Biochemist: The target is a bacterial response regulator: MAMPLLVSVVDDDESVRESLPDLLKEFGFAVQAFSSAKEFLASGDVDSTRCLILDIAMPGMSGPDLQRELVQRGQPIPIIFITAHGDVTDRPRLIRLGAVECLFKPFSEAALLKALNAALLGR

The starting antibody Fv, numbered sequentially along each chain, is: VH: QVQLQESGAGLVKPSETLSLTCGVAGGSSNIPIYSWIRQPPGKGLEWIGEIFDSGFTLYNPSLKSRVTISVDTSKSQFSLKLSSVTAADTAVYYCARYDINLYRGEKNTYWGQGTLVTVSS VL: DIQMTQSPSILSASVGDRVTITCRASQSVDSYVAWYQQKPGKAPTLVIYDASRLASGVPSRFSGTESGTEFTLTISSLQPDDFATYYCQQLFDAPLTFGQGTKLEIK

The predicted pose of the binder on its target:
């Protein structure tokens, strides 16, 4: 009945862009996937995105760079970072910027759903 | 809307442990970060450390070996312990809460009123 | 540690003046700088967050700007209530260091 909430996925890894949207649709979300931060920023979807799942290490504009850009533009979106890298020192800064969570790949469906609930219930 | 209140002993003997509790009233649906800051009389502000909702902590390296910050969510409280105190630890101690409205991007820092802790023999 | 060097230490001014207070970071902190106002015997209160965003309830005569690692708090027309000590703080990386403060006094 209600329109599904839009979750946007930004990751330069094609396998993530192919598999993660299917999982999110199973959770009941509308999903758009982008291969770069620049592609996402140029889209018409920034203002309609209710939660952003965002890879940290991307060429050009990194995930943290995109987070800072959204804050600077006055367009904050709840962000769940995902990463294959275990750089713990970045997590506190990202949370302090307003990120909901940082998940290490591979992450469980339960961990992702918990983070999504936190992002959407925290409104 | 968020209210913070420090409590604990205002006089601590050298070499003992300074212990403070911050009660938190009111709330937000955001993910809070709680912190302790101190201000020696007539001097500037010094960040002591912070605790995230997850329980993860960061401490000022100058105090790291002596500081413990913890949270008790069942009591809506967080605490500071500073061990092995000296006269240099005499200060007004503030608890604070950093808040982000994830939907609007608005940020706030809420501060308690502060409590003077004097370290004296 | 990131050092925040605040200037001036003391600023004397009259009601109606335009005043500026500067804080320089020892390295890039992006826009993650807050400004606080503290009156004697009171806790600090937030004035500016993210270098340039006004905190809720703060008068529009307060503004913040940034250029590289330099951050500036401006009061466009000083009011009696504005005489206080001001601190900057970087929120980029722990320890979340403060500037040493600027005491804004009546001339």
């Amino acid at each position: 009945m209600a329109m599904p909430l839009l979750v946007s996925v930004v990751d330069d890894d094609e396998s993530v862009r192919e598999s993660l949207p299917d999982l999110l649709k199973e959770f009941g979300f509308a999903v758009q996937a982008f291969s770069s931060a620049k592609e996402f920023l140029a889209s018409g979807d920034v203002d309609s995105t209710r939660c952003l799942i965002l890879d940290i290490a991307m060429p050009g504009m990194s995930g943290p760079d995109l987070q800072r850009e959204l804050v600077q533009r006055g367009q904050p979106i709840p962000i769940i970072f995902i990463t294959a890298h275990g750089d713990v020192t970045d997590r506190p800064r990202l949370i302090r910027l307003g990120a909901v969570e940082c998940l290490f790949k591979p992450f469980s469906e339960a961990a992702l759903l918990k983070a999504l609930n936190a992002a959407l219930l925290g409104r | 809307q968020v209210q913070l209140q420090e409590s604990g002993a205002g006089l601590v003997k050298p070499s003992e442990t300074l212990s403070l509790t911050c009660g938190v009233a009111g709330g937000s649906s955001n993910i809070p970060i709680y912190s302790w800051i101190r201000q020696p009389p007539g001097k500037g502000l010094e960040w002591i450390g912070e605790i995230f909702d997850s329980g993860f902590t960061l401490y000022n390296p100058s105090l790291k070996s002596r500081v413990t910050i913890s949270v008790d969510t069942s009591k809506s409280q967080f605490s500071l312990k500073l061990s092995s105190v000296t006269a240099a630890d005499t200060a007004v101690y503030y608890c604070a809460r950093y808040d982000i409205n994830l939907y609007r991007g608005e940020k706030n820092t809420y501060w308690g009123q502060g409590t003077l802790v004097t370290v004296s023999s | 540690d990131i050092q925040m060097t605040q200037s001036p230490s003391i600023l004397s001014a009259s009601v109606g003046d335009r005043v500026t207070i500067t804080c320089r970071a020892s390295q890039s902190v992006d826009s993650y700088v807050a400004w606080y106002q503290q009156k004697p015997g009171k806790a600090p209160t937030l004035v500016i967050y993210d270098a340039s965003r006004l905190a809720s309830g703060v008068p529009s005569r307060f503004s913040g700007t940034e250029s590289g690692t330099e951050f500036t708090l401006t009061i466009s027309s000083l009011q009696p209530d504005d005489f206080a000590t001001y601190y900057c703080q970087q929120l980029f990386d722990a320890p979340l260091t403060f500037g040493q403060g600027t005491k804004l006094e009546i001339k």

Structural biologist: Every structure and binding effect here is computed, not measured.

Biochemist: Would you keep the heavy R104Y variant or drop it?

Structural biologist: Drop it; predicted binding suffers. This CDR-H3 arginine only grazes target P76, and the tyrosine variant has no reliable pose, so the contacts don't explain the loss. The starting design remains our baseline, the best so far.

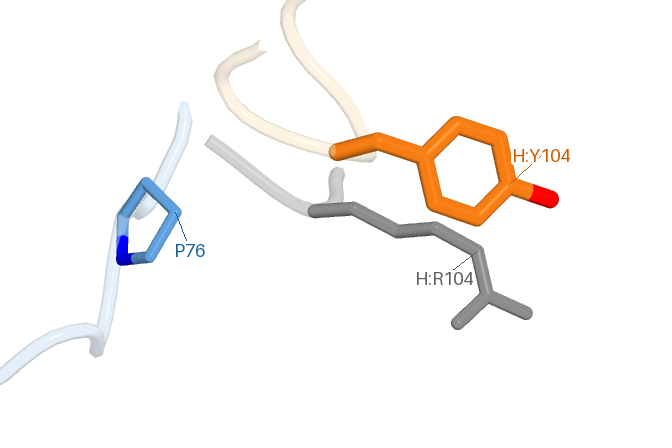
Heavy R104Y near target P76, with the old side chain gray, the new one orange and target residues blue. These views use one predicted model apiece and draw its polar contacts as dashes; only those that persist from model to model count as bonds in the text.

Biochemist: Rate light Y32W: helps, hurts, or neutral?

Structural biologist: Hurts, by prediction. The CDR-L1 tyrosine rests against target L97, while the tryptophan variant can't be placed confidently. The larger ring may fit poorly in this setting, so tyrosine stays.

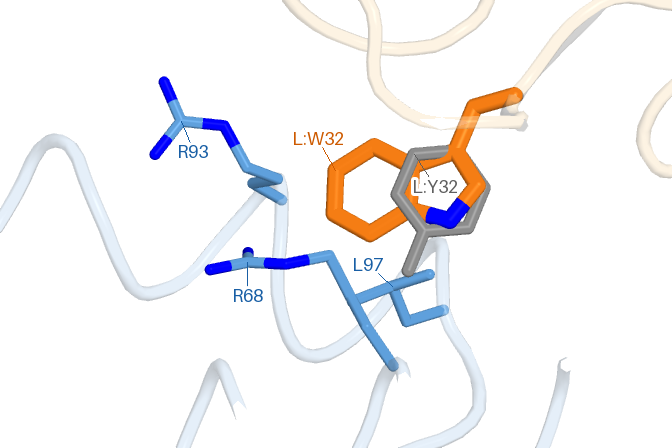
Light Y32W laid onto the earlier design's pose, with target R68, R93 and L97.

Biochemist: Is light L96Y an improvement over the baseline?

Structural biologist: No, it's a predicted step backward. This CDR-L3 leucine lies against target R96, which also forms a salt bridge with heavy E50 and touches heavy Y98 and I100. Tyrosine leaves the pose uncertain. I suspect a bulky ring crowds the arginine's already busy surroundings.

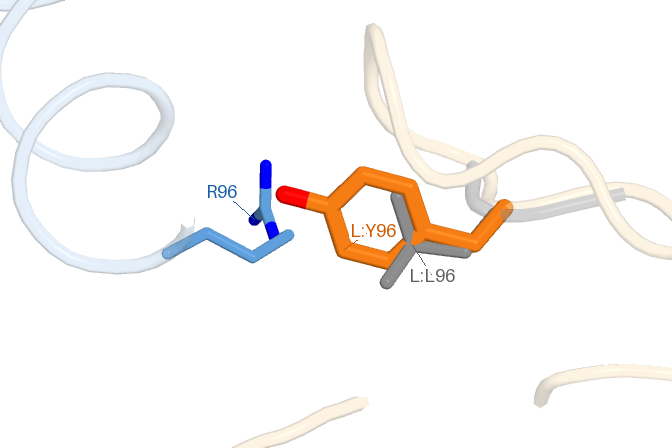
Light L96Y laid onto the earlier design's pose, with target R96.

Biochemist: Is heavy K107E neutral as far as binding goes?

Structural biologist: No, it's computed to be detrimental. The CDR-H3 lysine brushes target R96 and L97. Glutamate near an arginine sounds attractive, but no dependable pose emerges, and the cause is unclear. A nearby opposite charge doesn't guarantee a salt bridge.

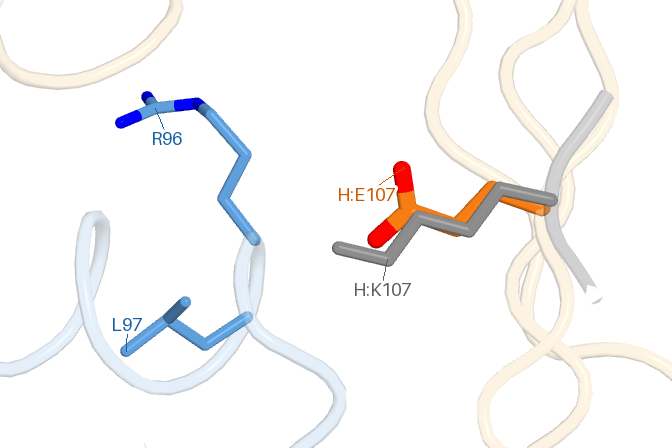
Heavy K107E laid onto the earlier design's pose, with target R96 and L97.

Biochemist: Would you keep heavy L102T?

Structural biologist: Drop it; modelled binding weakens. This CDR-H3 leucine skims a largely nonpolar loop surface of target P76, I77, P78, G98 and V100. The threonine variant has no trustworthy pose. Its hydroxyl may be costly there, giving up water without finding a hydrogen-bond partner.

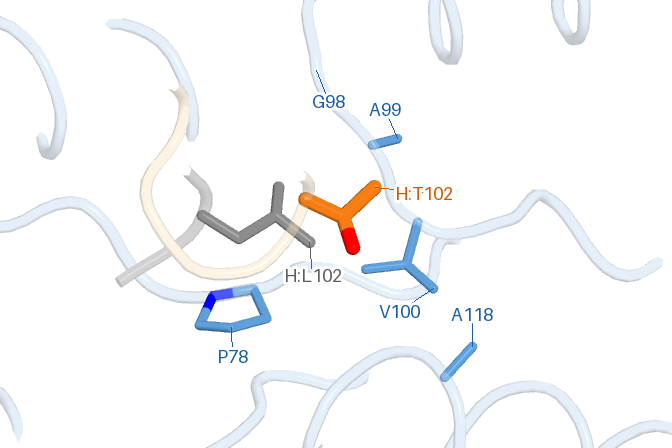
Heavy L102T with target P78, G98, A99, V100 and A118.

Biochemist: Does heavy D53K help, hurt, or do neither?

Structural biologist: It helps in the prediction and becomes the baseline. The CDR-H2 aspartate has no lasting target contact, and lysine just reaches target R123. Elsewhere, heavy N30 gains a hydrogen bond to the backbone of target G122, and heavy I31 shifts from target V100 to G98. Lysine and arginine carry like charges, so the benefit may come indirectly, through that CDR-H1 adjustment.

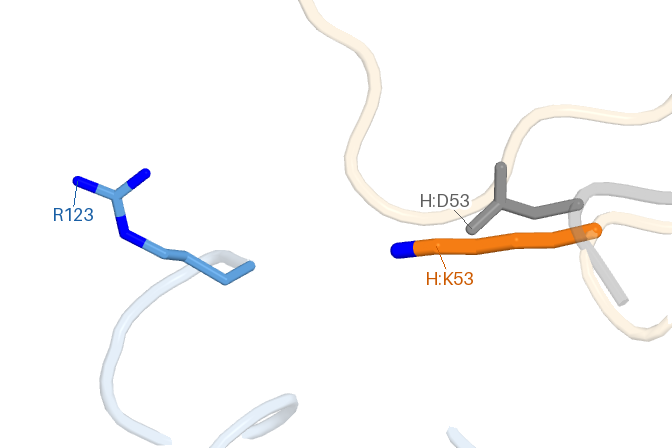
Heavy D53K with target R123.

Biochemist: Is heavy L102V an improvement over that baseline?

Structural biologist: Yes, a predicted improvement, carried forward with heavy D53K. Leucine by now sits against target V100; valine holds that contact and adds target P78. The heavy N30 and I31 contacts just gained disappear, yet the variant comes out ahead. Valine is shaped much like threonine but lacks the hydroxyl, suggesting this patch prefers a compact, nonpolar side chain.

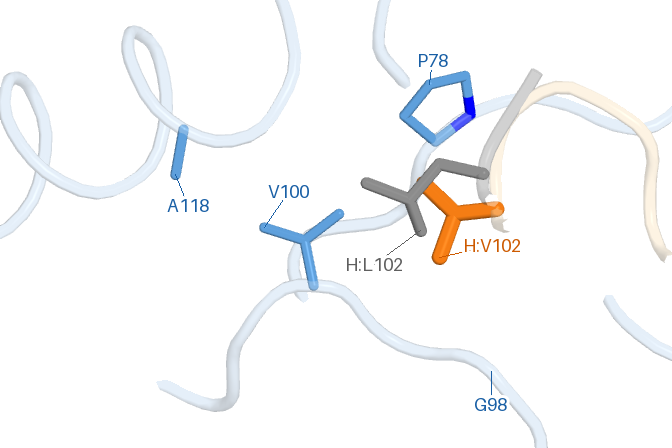
Heavy L102V with target P78, G98, V100 and A118.

Biochemist: Is heavy V102M a neutral mutation?

Structural biologist: No, it's predicted to be severely detrimental. Valine's packing against target P78 and V100 gives way to an uncertain pose. Being nonpolar is apparently insufficient: methionine is longer, unbranched and more flexible, and probably matches this surface poorly. Valine stays.

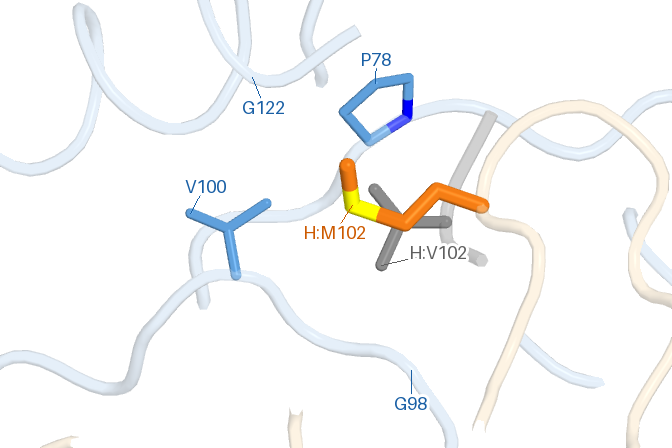
Heavy V102M with target P78, G98, V100 and G122.

Biochemist: Keep or drop heavy I100L?

Structural biologist: Drop it; computed binding suffers badly. The CDR-H3 isoleucine contacts target R96 and G98, whereas leucine retains only G98. Hydrogen bonds from heavy Y103 and K107 to the target backbone at G122 and L97, respectively, also go, although light Y32 gains one to target R68. Merely moving the side chain's branch point seems to unsettle the loop.

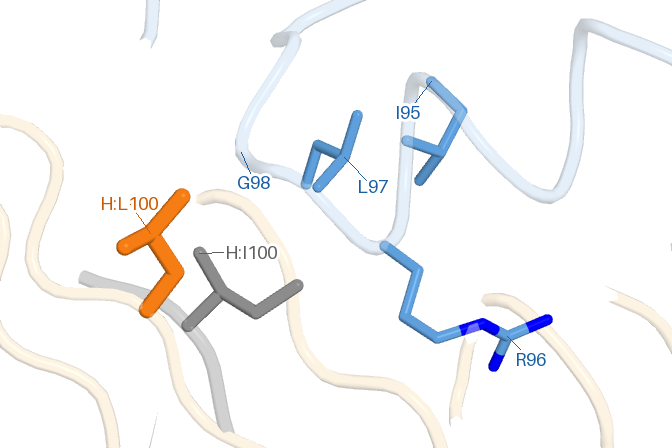
Heavy I100L with target I95, R96, L97 and G98.

Biochemist: How would you rate light S31P?

Structural biologist: It helps predicted binding greatly and joins the baseline. The CDR-L1 serine hardly reaches target R68, while proline nestles against V71 and Q72 on that target helix. Light D30 gains a backbone hydrogen bond to target R68 and a hydrogen bond to Q72, and light D50 meets target V71. In exchange, heavy L58 leaves target P92, and heavy K107 loses its hydrogen bonds to the backbone of target R96 and L97. Proline plausibly supplies nonpolar surface while holding the loop in a shape that presents its neighbors well.

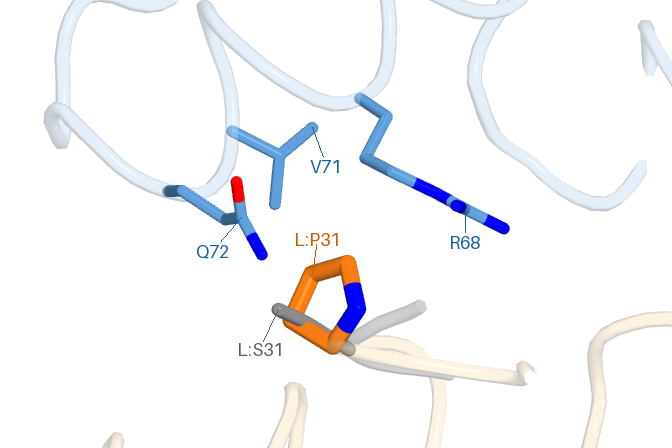
Light S31P, the old binder laid onto the new pose, with target R68, V71 and Q72.

Biochemist: On this baseline, is light Y32W an improvement?

Structural biologist: No, it's modelled as on par, so tyrosine stays. Tryptophan keeps the contact with target L97 and adds Q67 and R68, without a net gain. The same mutation hurt earlier. Perhaps the neighboring proline helps accommodate it, though the baselines also differ in the heavy chain.

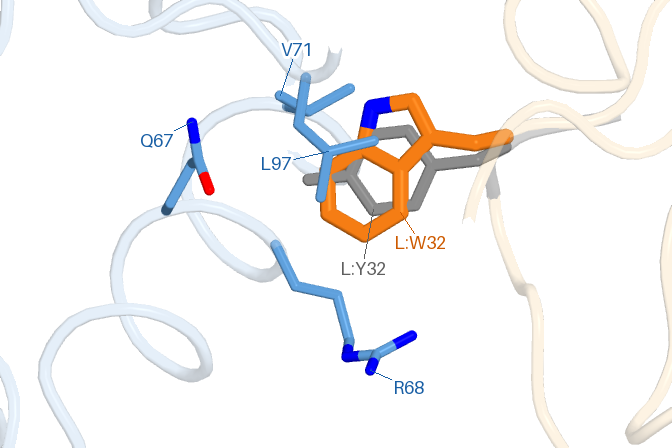
Light Y32W with target Q67, R68, V71 and L97.

Biochemist: Is light P31A neutral for binding?

Structural biologist: No, the predicted loss is large. Alanine gives up proline's contacts with target V71 and Q72, and light D30 loses its backbone hydrogen bond to target R68. Farther away, heavy F56 leaves target V88, and heavy Y103 loses its bond to the backbone of target A118. Gains elsewhere, including heavy L58 on target P92 and light Y32 on target R93, don't compensate. With serine and alanine both far behind, proline's ring looks important, and it stays.

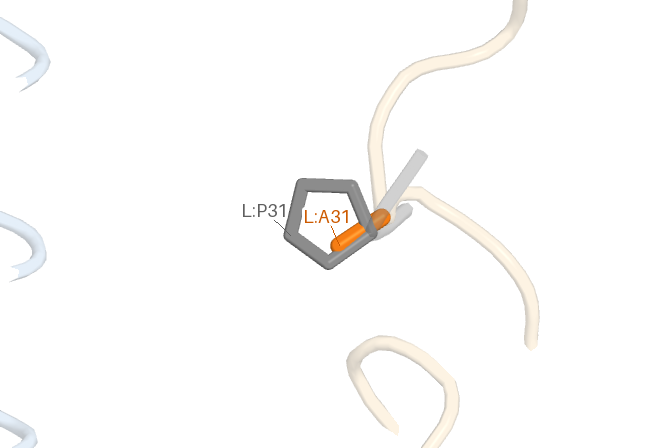
Light P31A, the old binder laid onto the new pose, with no target residue close enough to draw.

Biochemist: Would you keep heavy Y103L or drop it?

Structural biologist: Either way; expected binding hardly shifts, and the baseline retains tyrosine. That CDR-H3 residue lies against target P78, A119, G122 and R123, and hydrogen-bonds to the backbone of A118 and G122. Leucine instead contacts target L120, L121 and G122. Nonpolar packing may make up for the lost bonds, suggesting the target's C-terminal end accepts different arrangements.

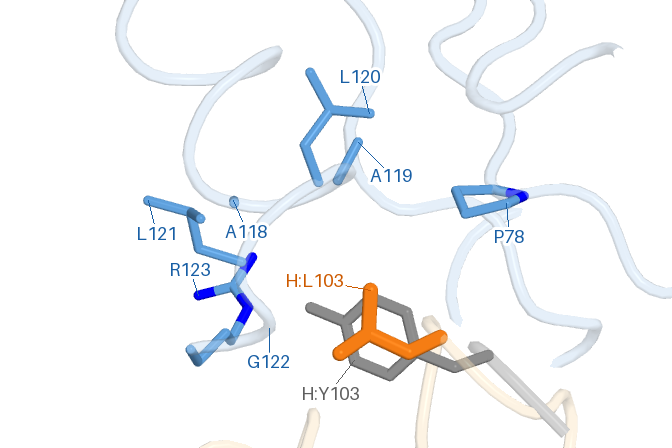
Heavy Y103L with target P78 and A118 through R123.

Biochemist: Rate heavy V102I: helps, hurts, or neutral?

Structural biologist: Neutral, as computed, so valine stays. In this baseline valine touches target V100, while isoleucine touches target P78 instead. Both are nonpolar and branch at the beta carbon. A preference for that combination would also account for leucine, methionine and threonine faring worse.

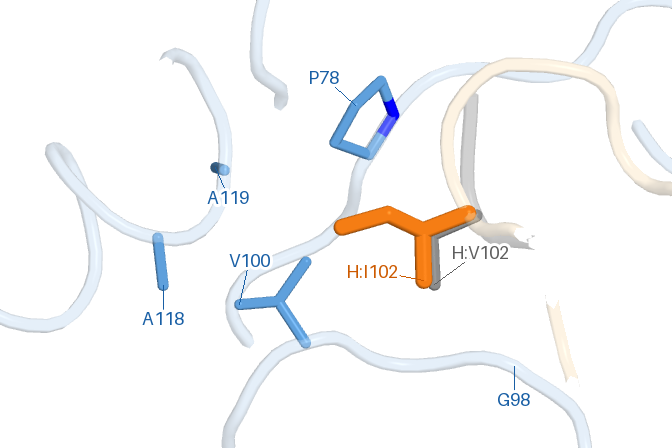
Heavy V102I with target P78, G98, V100, A118 and A119.

Biochemist: Does light A94Y improve on the baseline?

Structural biologist: No, predicted binding is on par, and alanine stays. This CDR-L3 alanine grazes target R96; tyrosine lies against both R93 and R96. Heavy L58, light Y32 and light F92 pick up target P92, V71 and R68, respectively. However, light L91 and F92 lose their backbone hydrogen bonds to target R96, and light F92 leaves target L97. The gains and losses seem to cancel.

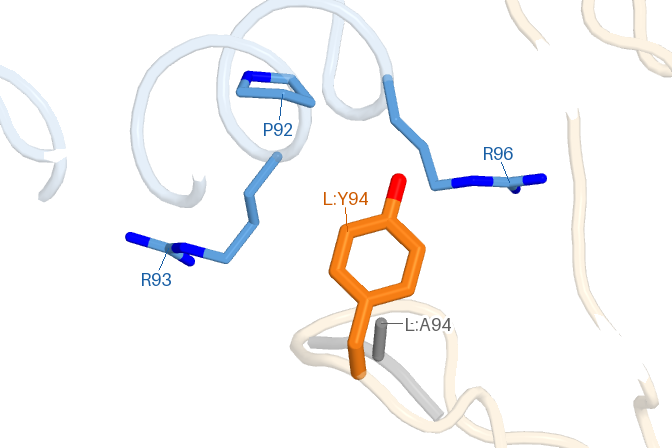
Light A94Y with target P92, R93 and R96.

Biochemist: Which design ranks best overall?

Structural biologist: The one with heavy D53K/L102V and light S31P, predicted to bind far better than the start, with a confidently modelled interface: VH: QVQLQESGAGLVKPSETLSLTCGVAGGSSNIPIYSWIRQPPGKGLEWIGEIFKSGFTLYNPSLKSRVTISVDTSKSQFSLKLSSVTAADTAVYYCARYDINVYRGEKNTYWGQGTLVTVSS VL: DIQMTQSPSILSASVGDRVTITCRASQSVDPYVAWYQQKPGKAPTLVIYDASRLASGVPSRFSGTESGTEFTLTISSLQPDDFATYYCQQLFDAPLTFGQGTKLEIK

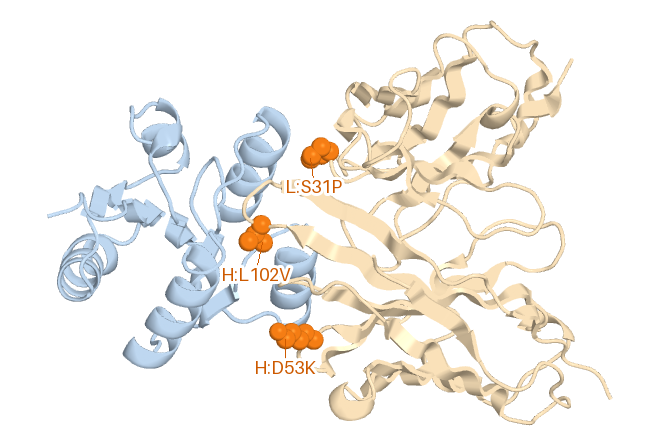
The whole final complex, target pale blue and binder pale orange, with heavy D53K/L102V and light S31P as orange spheres.

Biochemist: So what does this target want from a binder?

Structural biologist: The predictions favor a close fit around target R96: an acidic partner at heavy E50, packing from heavy I33, F52, Y98 and I100 and light L96, and backbone hydrogen bonds from light L91 and F92. Aromatic rings cover the nonpolar surface nearby, with heavy F52 and F56 on target P92, and light Y32 and F92 on target L97.

They also favor proline at light 31 against target V71 and Q72, beside light D30, which forms a salt bridge with target R68. Heavy 102 does best with valine or isoleucine against the target's P78 and V100 patch. Lysine beats aspartate at heavy 53, perhaps indirectly, while heavy 103 accepts tyrosine or leucine.

They disfavor threonine or methionine at heavy 102, leucine at heavy 100, serine or alanine at light 31, tyrosine at light 96 or heavy 104, and glutamate at heavy 107. Larger aromatics at light 32 and 94 can add contacts, but bring no predicted gain in binding.